The target was large ribosomal subunit protein uL22 from an unclassified Spirochaetota bacterium.

Target sequence: MVARAEAKYVRISGRKVNKYGRAVKHLPYKEAKAALNLVTAHGARTLYKVMQSAVSNLMAKSKNIDEDTIKVDSVRVNEGPTLKRWRPRARGRADRIRKRTCHIEVIVSGEEIKK

Starting nanobody, numbered sequentially along the chain like the target: QVQLVESGGGLVQAGGSLRLSCAASGSISSMDRMGWYRQAPGKQREVVATSISFLPSYYADSVKGRFTISRDNDKNTVDLQMNNLKPEDTADYYCRAIKNLDGDGYPEYWGQGTQVTVSS

All structures and binding effects here were computed, and it would take experiments to confirm them.

With p.Phe54Tyr and p.Tyr58Pro in CDR2, predicted affinity fell sharply. Binder Phe54 had rested against target Lys19, Tyr20 and Ala23, and binder Tyr58 against target Lys30, Glu31 and Ala34. The variant could not be placed reliably. Proline removes the ring and a backbone NH, so it may have disturbed both packing and the local fold.

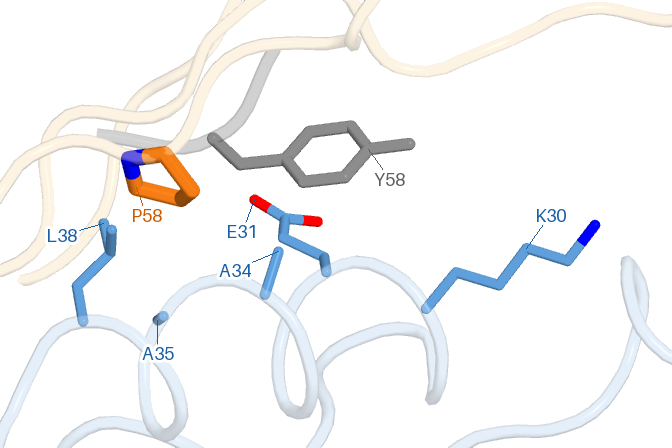
Replacement p.Tyr58Pro, old side chain gray and new orange, with target Lys30, Glu31 and Ala34 in blue. Each close-up shows one of several predicted models, with close polar atoms joined by dashes; the text follows the consensus of the predictions, so the two can differ.

Variant p.Leu55Thr with p.Tyr106His showed a large loss in computed affinity. Binder Leu55 had packed against target Tyr20, Ala23 and Ala35, and Tyr106 in CDR3 against target Lys25 and His26. No dependable binding mode emerged. Small, polar threonine plausibly suited the hydrophobic patch poorly, though neither replacement was tested alone.

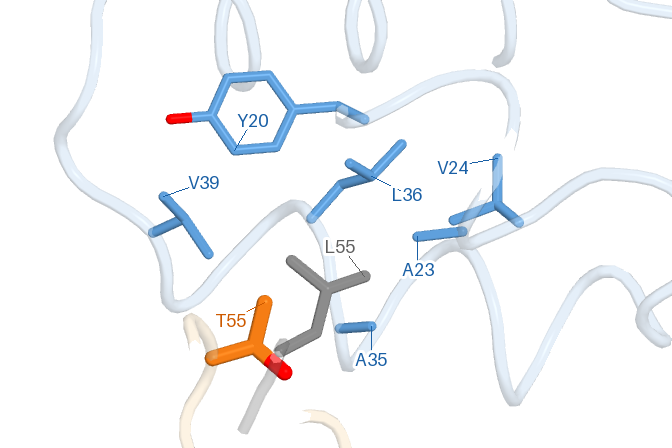
Replacement p.Leu55Thr beside target Tyr20, Ala23 and Ala35.

Pairing p.Leu55Ile with p.Tyr106Phe greatly weakened predicted binding. Both were conservative, yet the complex became uncertain. Isoleucine, like threonine, branches next to the backbone, so the patch around target Tyr20 may have needed leucine's shape as well as its hydrophobicity. An effect from binder position 106 could not be excluded.

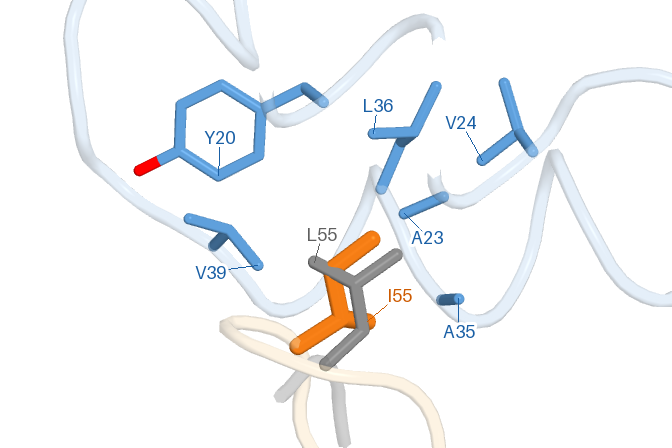
Replacement p.Leu55Ile among target Tyr20, Ala23, Ala35 and Leu36.

Introducing p.Phe54Tyr alone left modelled binding about the same. The new ring kept target Lys19 but lost Tyr20 and Ala23. Possibly in compensation, binder Asp32 gained a salt bridge to target Arg22, binder Asn100 hydrogen-bonded to that arginine's backbone, and binder Leu55 reached target Leu36. The starting design remained the baseline.

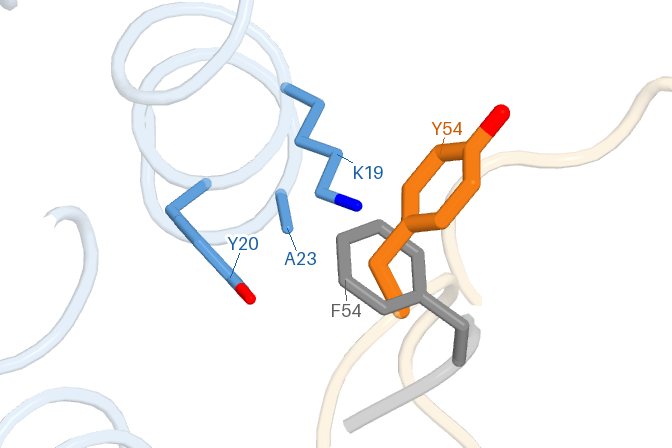
Replacement p.Phe54Tyr with target Lys19, Tyr20 and Ala23.

With p.Phe54Val and p.Pro56Thr, expected affinity dropped steeply. Binder Pro56 had sat against target Leu38 and Val39. The variant had no trustworthy pose, but losing an aromatic ring and proline's rigidity together probably undermined the fit of CDR2.

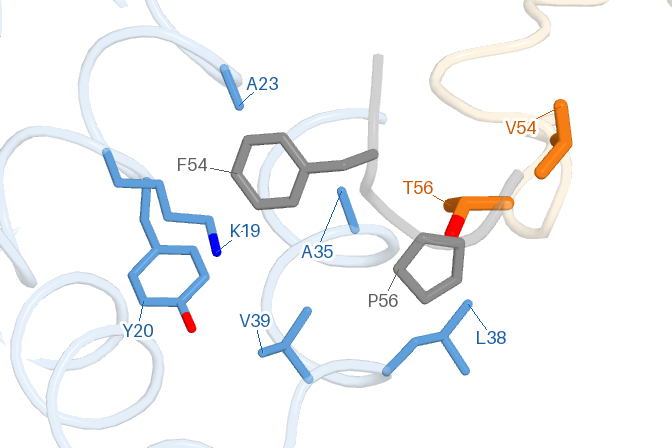
Replacements p.Phe54Val and p.Pro56Thr near target Lys19, Tyr20, Leu38 and Val39.

Variant p.Arg33Tyr, in CDR1, gave a large predicted loss in affinity. The arginine had hydrogen-bonded to the backbone of target Lys25 and leaned on target Leu27. A rigid ring may have been unable to follow that loop as a flexible chain could, although the new contacts were too uncertain to read.

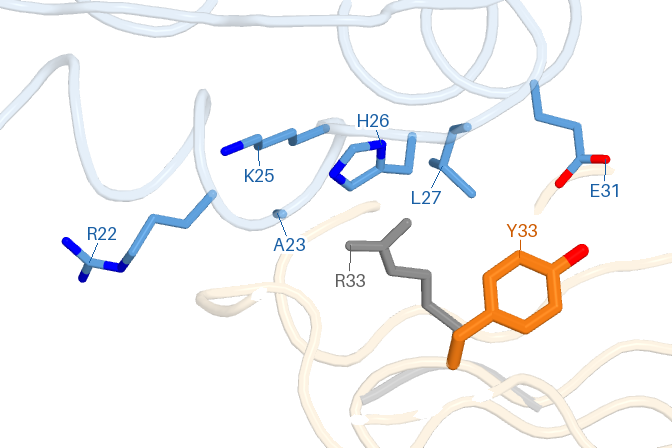
Replacement p.Arg33Tyr, overlaid on the earlier design's pose, with target Lys25, His26 and Leu27.

Replacement p.Arg33Gln strengthened predicted binding. Glutamine kept both of arginine's contacts and added a hydrogen bond to the backbone of target Ala23. Binder Asn100 also bonded to the backbone of target Arg22 and Lys25, while binder Tyr58 lost target Lys30. A shorter, neutral amide seemed to suit exposed backbone flanked by basic side chains. This variant became the baseline.

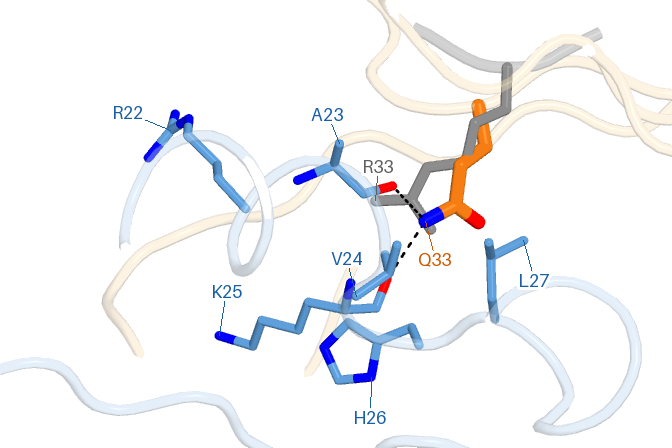
Replacement p.Arg33Gln alongside target Ala23, Lys25 and Leu27.

Introducing p.Pro56Gly lowered computed binding severely. Proline's packing against target Leu38 and Val39 vanished, and glycine held no lasting contact, though binder Tyr58 regained target Lys30. Lost nonpolar surface and a looser CDR2 were both likely costs.

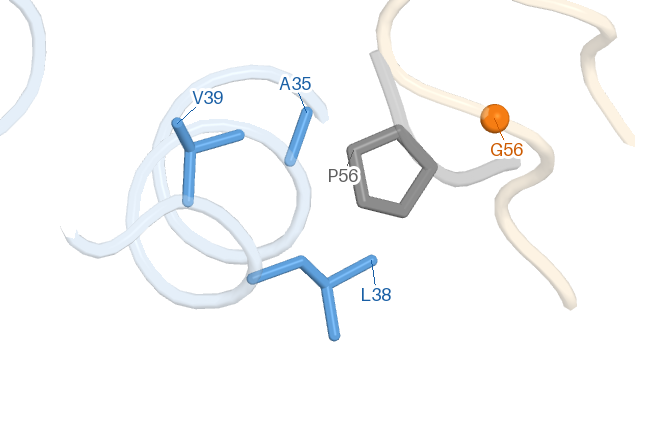
Replacement p.Pro56Gly facing target Ala35, Leu38 and Val39.

With p.Asp32Glu and p.Tyr58His, predicted affinity decreased greatly. In the baseline, binder Asp32 only grazed target Arg22 and Ala23, while binder Tyr58 covered target Glu31 and Ala34. The smaller, more polar histidine may have covered that helix less well, but the variant's position was unresolved and the two effects could not be separated.

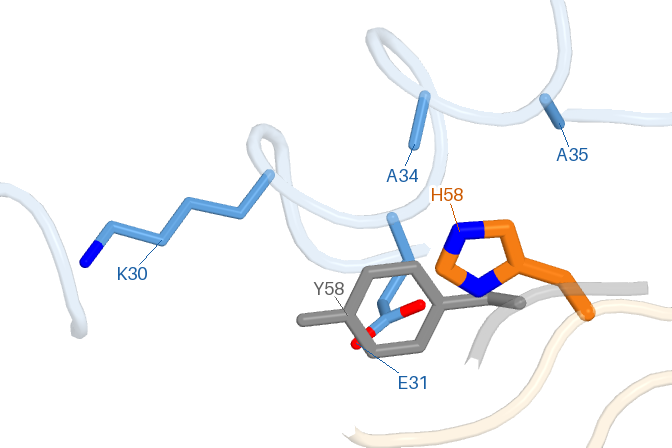
Replacement p.Tyr58His next to target Lys30, Glu31 and Ala34.

Variant p.Asp32Thr with p.Ile52Phe showed a heavy loss in modelled affinity. Ile52 in CDR2 had fitted against target Ala23 and Leu27, and no convincing complex was found after the change. Phenylalanine may have crowded that spot, while threonine removed a negative charge near target Arg22.

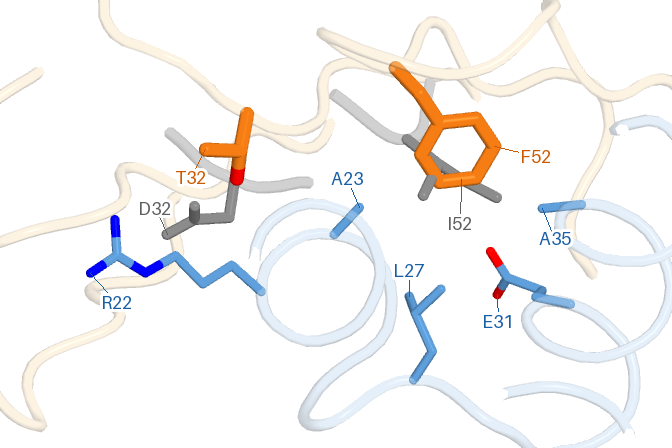
Replacements p.Asp32Thr and p.Ile52Phe with target Arg22, Ala23 and Leu27.

Combining p.Phe54Tyr with p.Tyr106Lys strengthened predicted binding. Binder Tyr54 packed against target Lys19 and Tyr20, while binder Lys106 gave up the tyrosine's contact with target His26 and found no stable partner. Binder Arg96 gained a hydrogen bond to that histidine's backbone, and binder Leu55 traded target Ala23 for Leu36 and Val39. Since p.Phe54Tyr alone had been neutral in the starting design, the benefit may have depended on the binder's Lys106 or Gln33. Both replacements joined the baseline.

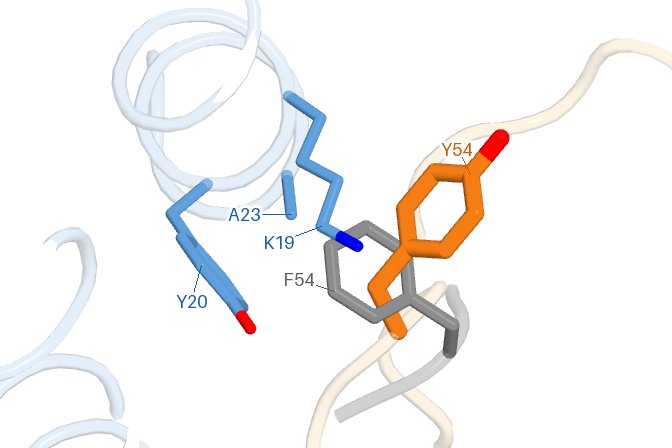
Replacement p.Phe54Tyr beside target Lys19, Tyr20 and Ala23.

Introducing p.Pro56Gly into this baseline sharply lowered expected binding. Contact with target Leu38 and Val39 disappeared again, suggesting that the gains elsewhere had not made the proline dispensable.

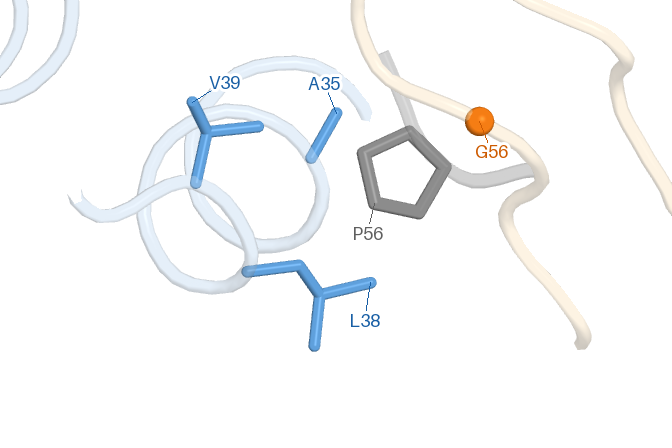
Replacement p.Pro56Gly near target Ala35, Leu38 and Val39.

With p.Ser53Arg in CDR2 and p.Lys99Arg in CDR3, predicted affinity increased. The contacts did not explain why. Binder Ser53 had just brushed target Ala23, and its successor put a positive charge near target Arg22, which would normally be unfavorable. Binder position 99 had no persistent target contact before or after. Both replacements were carried forward.

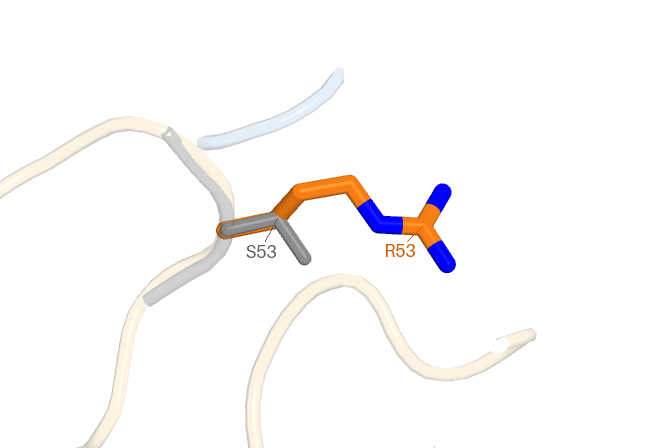
Replacement p.Ser53Arg, with no target residue close enough to draw.

Variant p.Pro56Gln gave a loss in computed affinity. Glutamine still touched target Leu38 but no longer Val39. Its flexible, polar side chain was apparently only a partial substitute for the compact proline ring.

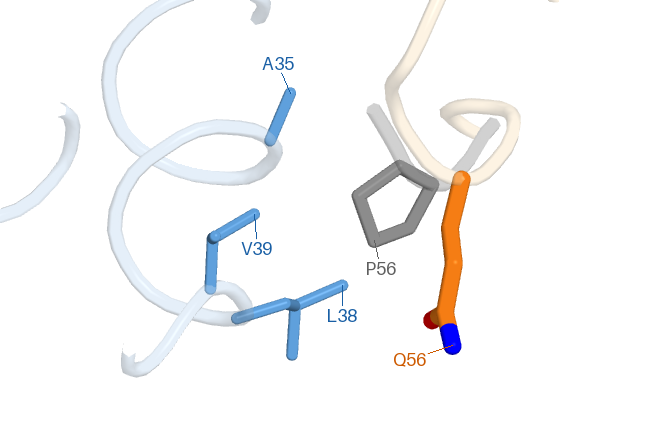
Replacement p.Pro56Gln opposite target Ala35, Leu38 and Val39.

Together, p.Pro56Ala and p.Tyr58Phe greatly weakened predicted binding. Phenylalanine preserved tyrosine's packing against target Lys30, Glu31 and Ala34, whereas alanine kept target Leu38 and lost Val39. That pointed toward the missing proline, although removing the tyrosine hydroxyl could also have mattered.

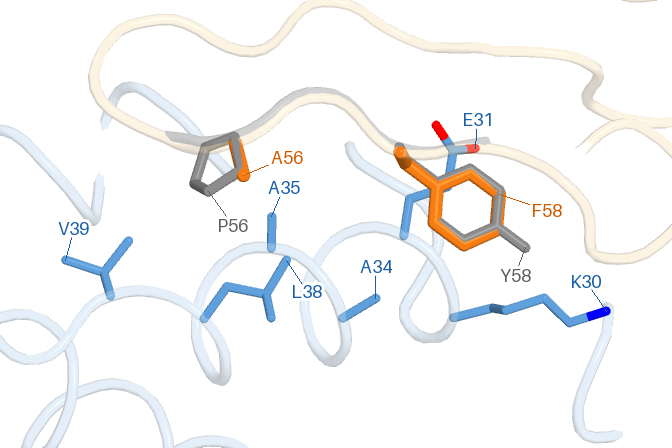
Replacements p.Pro56Ala and p.Tyr58Phe along target Lys30, Glu31, Ala34, Leu38 and Val39.

Introducing p.Tyr58Glu and p.Arg96Gln lowered modelled binding drastically. No reliable arrangement remained to inspect. Glutamate replaced a packing ring with a charge that target Glu31 could repel, and the shorter glutamine may not have reached the backbone of target His26 as arginine had.

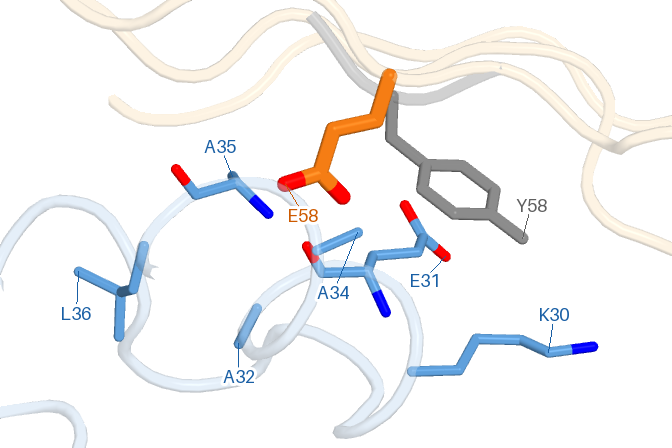
Replacement p.Tyr58Glu, superimposed on the earlier design's pose, with target Lys30, Glu31 and Ala34.

With p.Asp32Trp and p.Pro56Leu, predicted affinity fell far below the baseline. The binding geometry was uncertain, but tryptophan could not have kept the salt bridge from binder Asp32 to target Arg22. Leucine offered a nonpolar group for target Leu38 and Val39, without proline's backbone constraint. Either change could have been responsible.

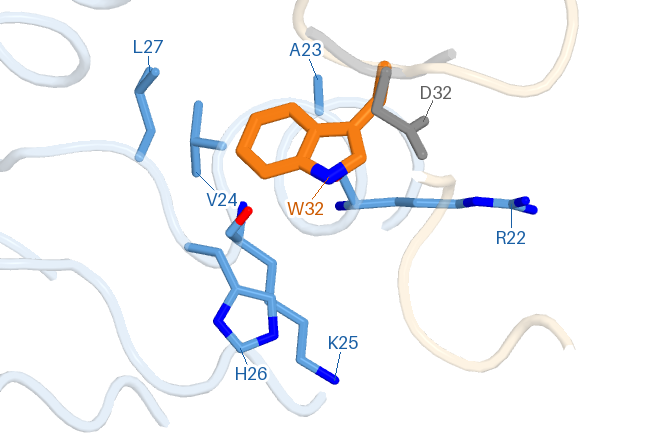
Replacement p.Asp32Trp, laid onto the earlier design's pose, near target Arg22, Ala23 and Lys25.

Variant p.Ile52Val with p.Ile98Val showed essentially no change in computed affinity. Binder Val52 still packed against target Ala23 and Leu27, but Val98 in CDR3 only skimmed target Lys25 and His26, where isoleucine had rested on the histidine. Binder Asn100 gained a hydrogen bond to target His26. Target Arg22 lost its salt bridge to binder Asp32 and its bond to the backbone of binder Asn100, but was also no longer near the like charge of binder Arg53. These shifts may have cancelled out, and the baseline was kept.

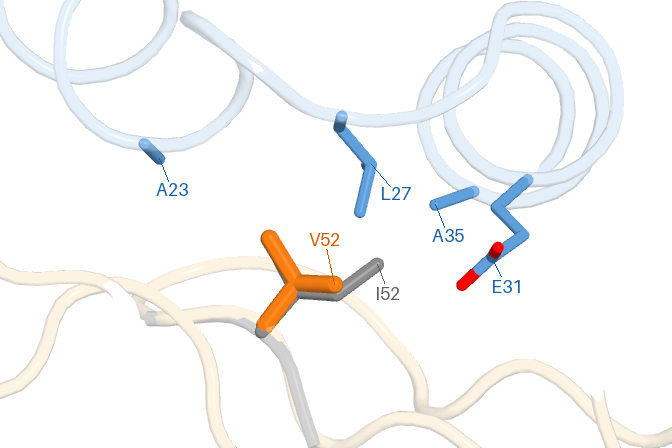
Replacement p.Ile52Val with target Ala23, Leu27, Glu31 and Ala35.

The best design overall carried p.Arg33Gln, p.Ser53Arg, p.Phe54Tyr, p.Lys99Arg and p.Tyr106Lys, and was predicted to bind far better than the start.

Final sequence: QVQLVESGGGLVQAGGSLRLSCAASGSISSMDQMGWYRQAPGKQREVVATSIRYLPSYYADSVKGRFTISRDNDKNTVDLQMNNLKPEDTADYYCRAIRNLDGDGKPEYWGQGTQVTVSS

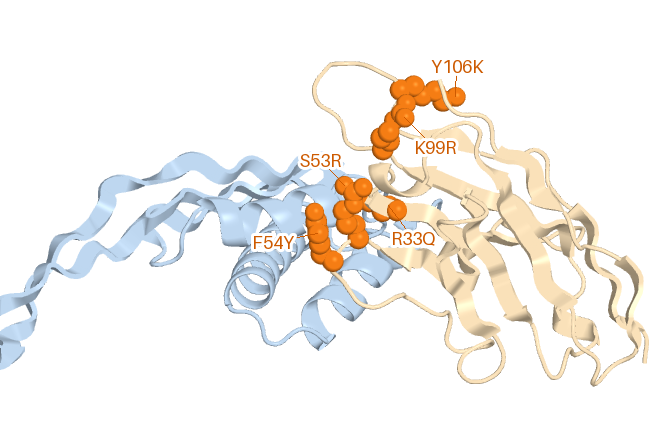
The whole final complex, target pale blue and binder pale orange, with side chains that differ from the start as orange spheres.

Taken together, the predictions favored a binder that laid nonpolar CDR2 side chains across the target's helices. Binder Pro56, against target Leu38 and Val39, had the strongest support, since every variant lacking it fared worse. The preferred binder also had leucine at 55, tyrosine at 58 and isoleucine or valine at 52, though that evidence came from paired replacements. Either phenylalanine or tyrosine served at 54.

Around the target's Lys25 loop, the predictions favored hydrogen bonds to backbone, most clearly from binder Gln33, accompanied by binder Arg96 and Asn100. Binder Asp32 paired with target Arg22, and the untested framework residues Tyr37 and Val47 joined CDR2 Thr50 around target Glu31. Binder position 106 did not need a ring. The changes to avoid in the binder were replacing Pro56 and putting tyrosine at 33 and, more tentatively, branching next to the backbone at 55, adding bulk at 52 or giving up Tyr58.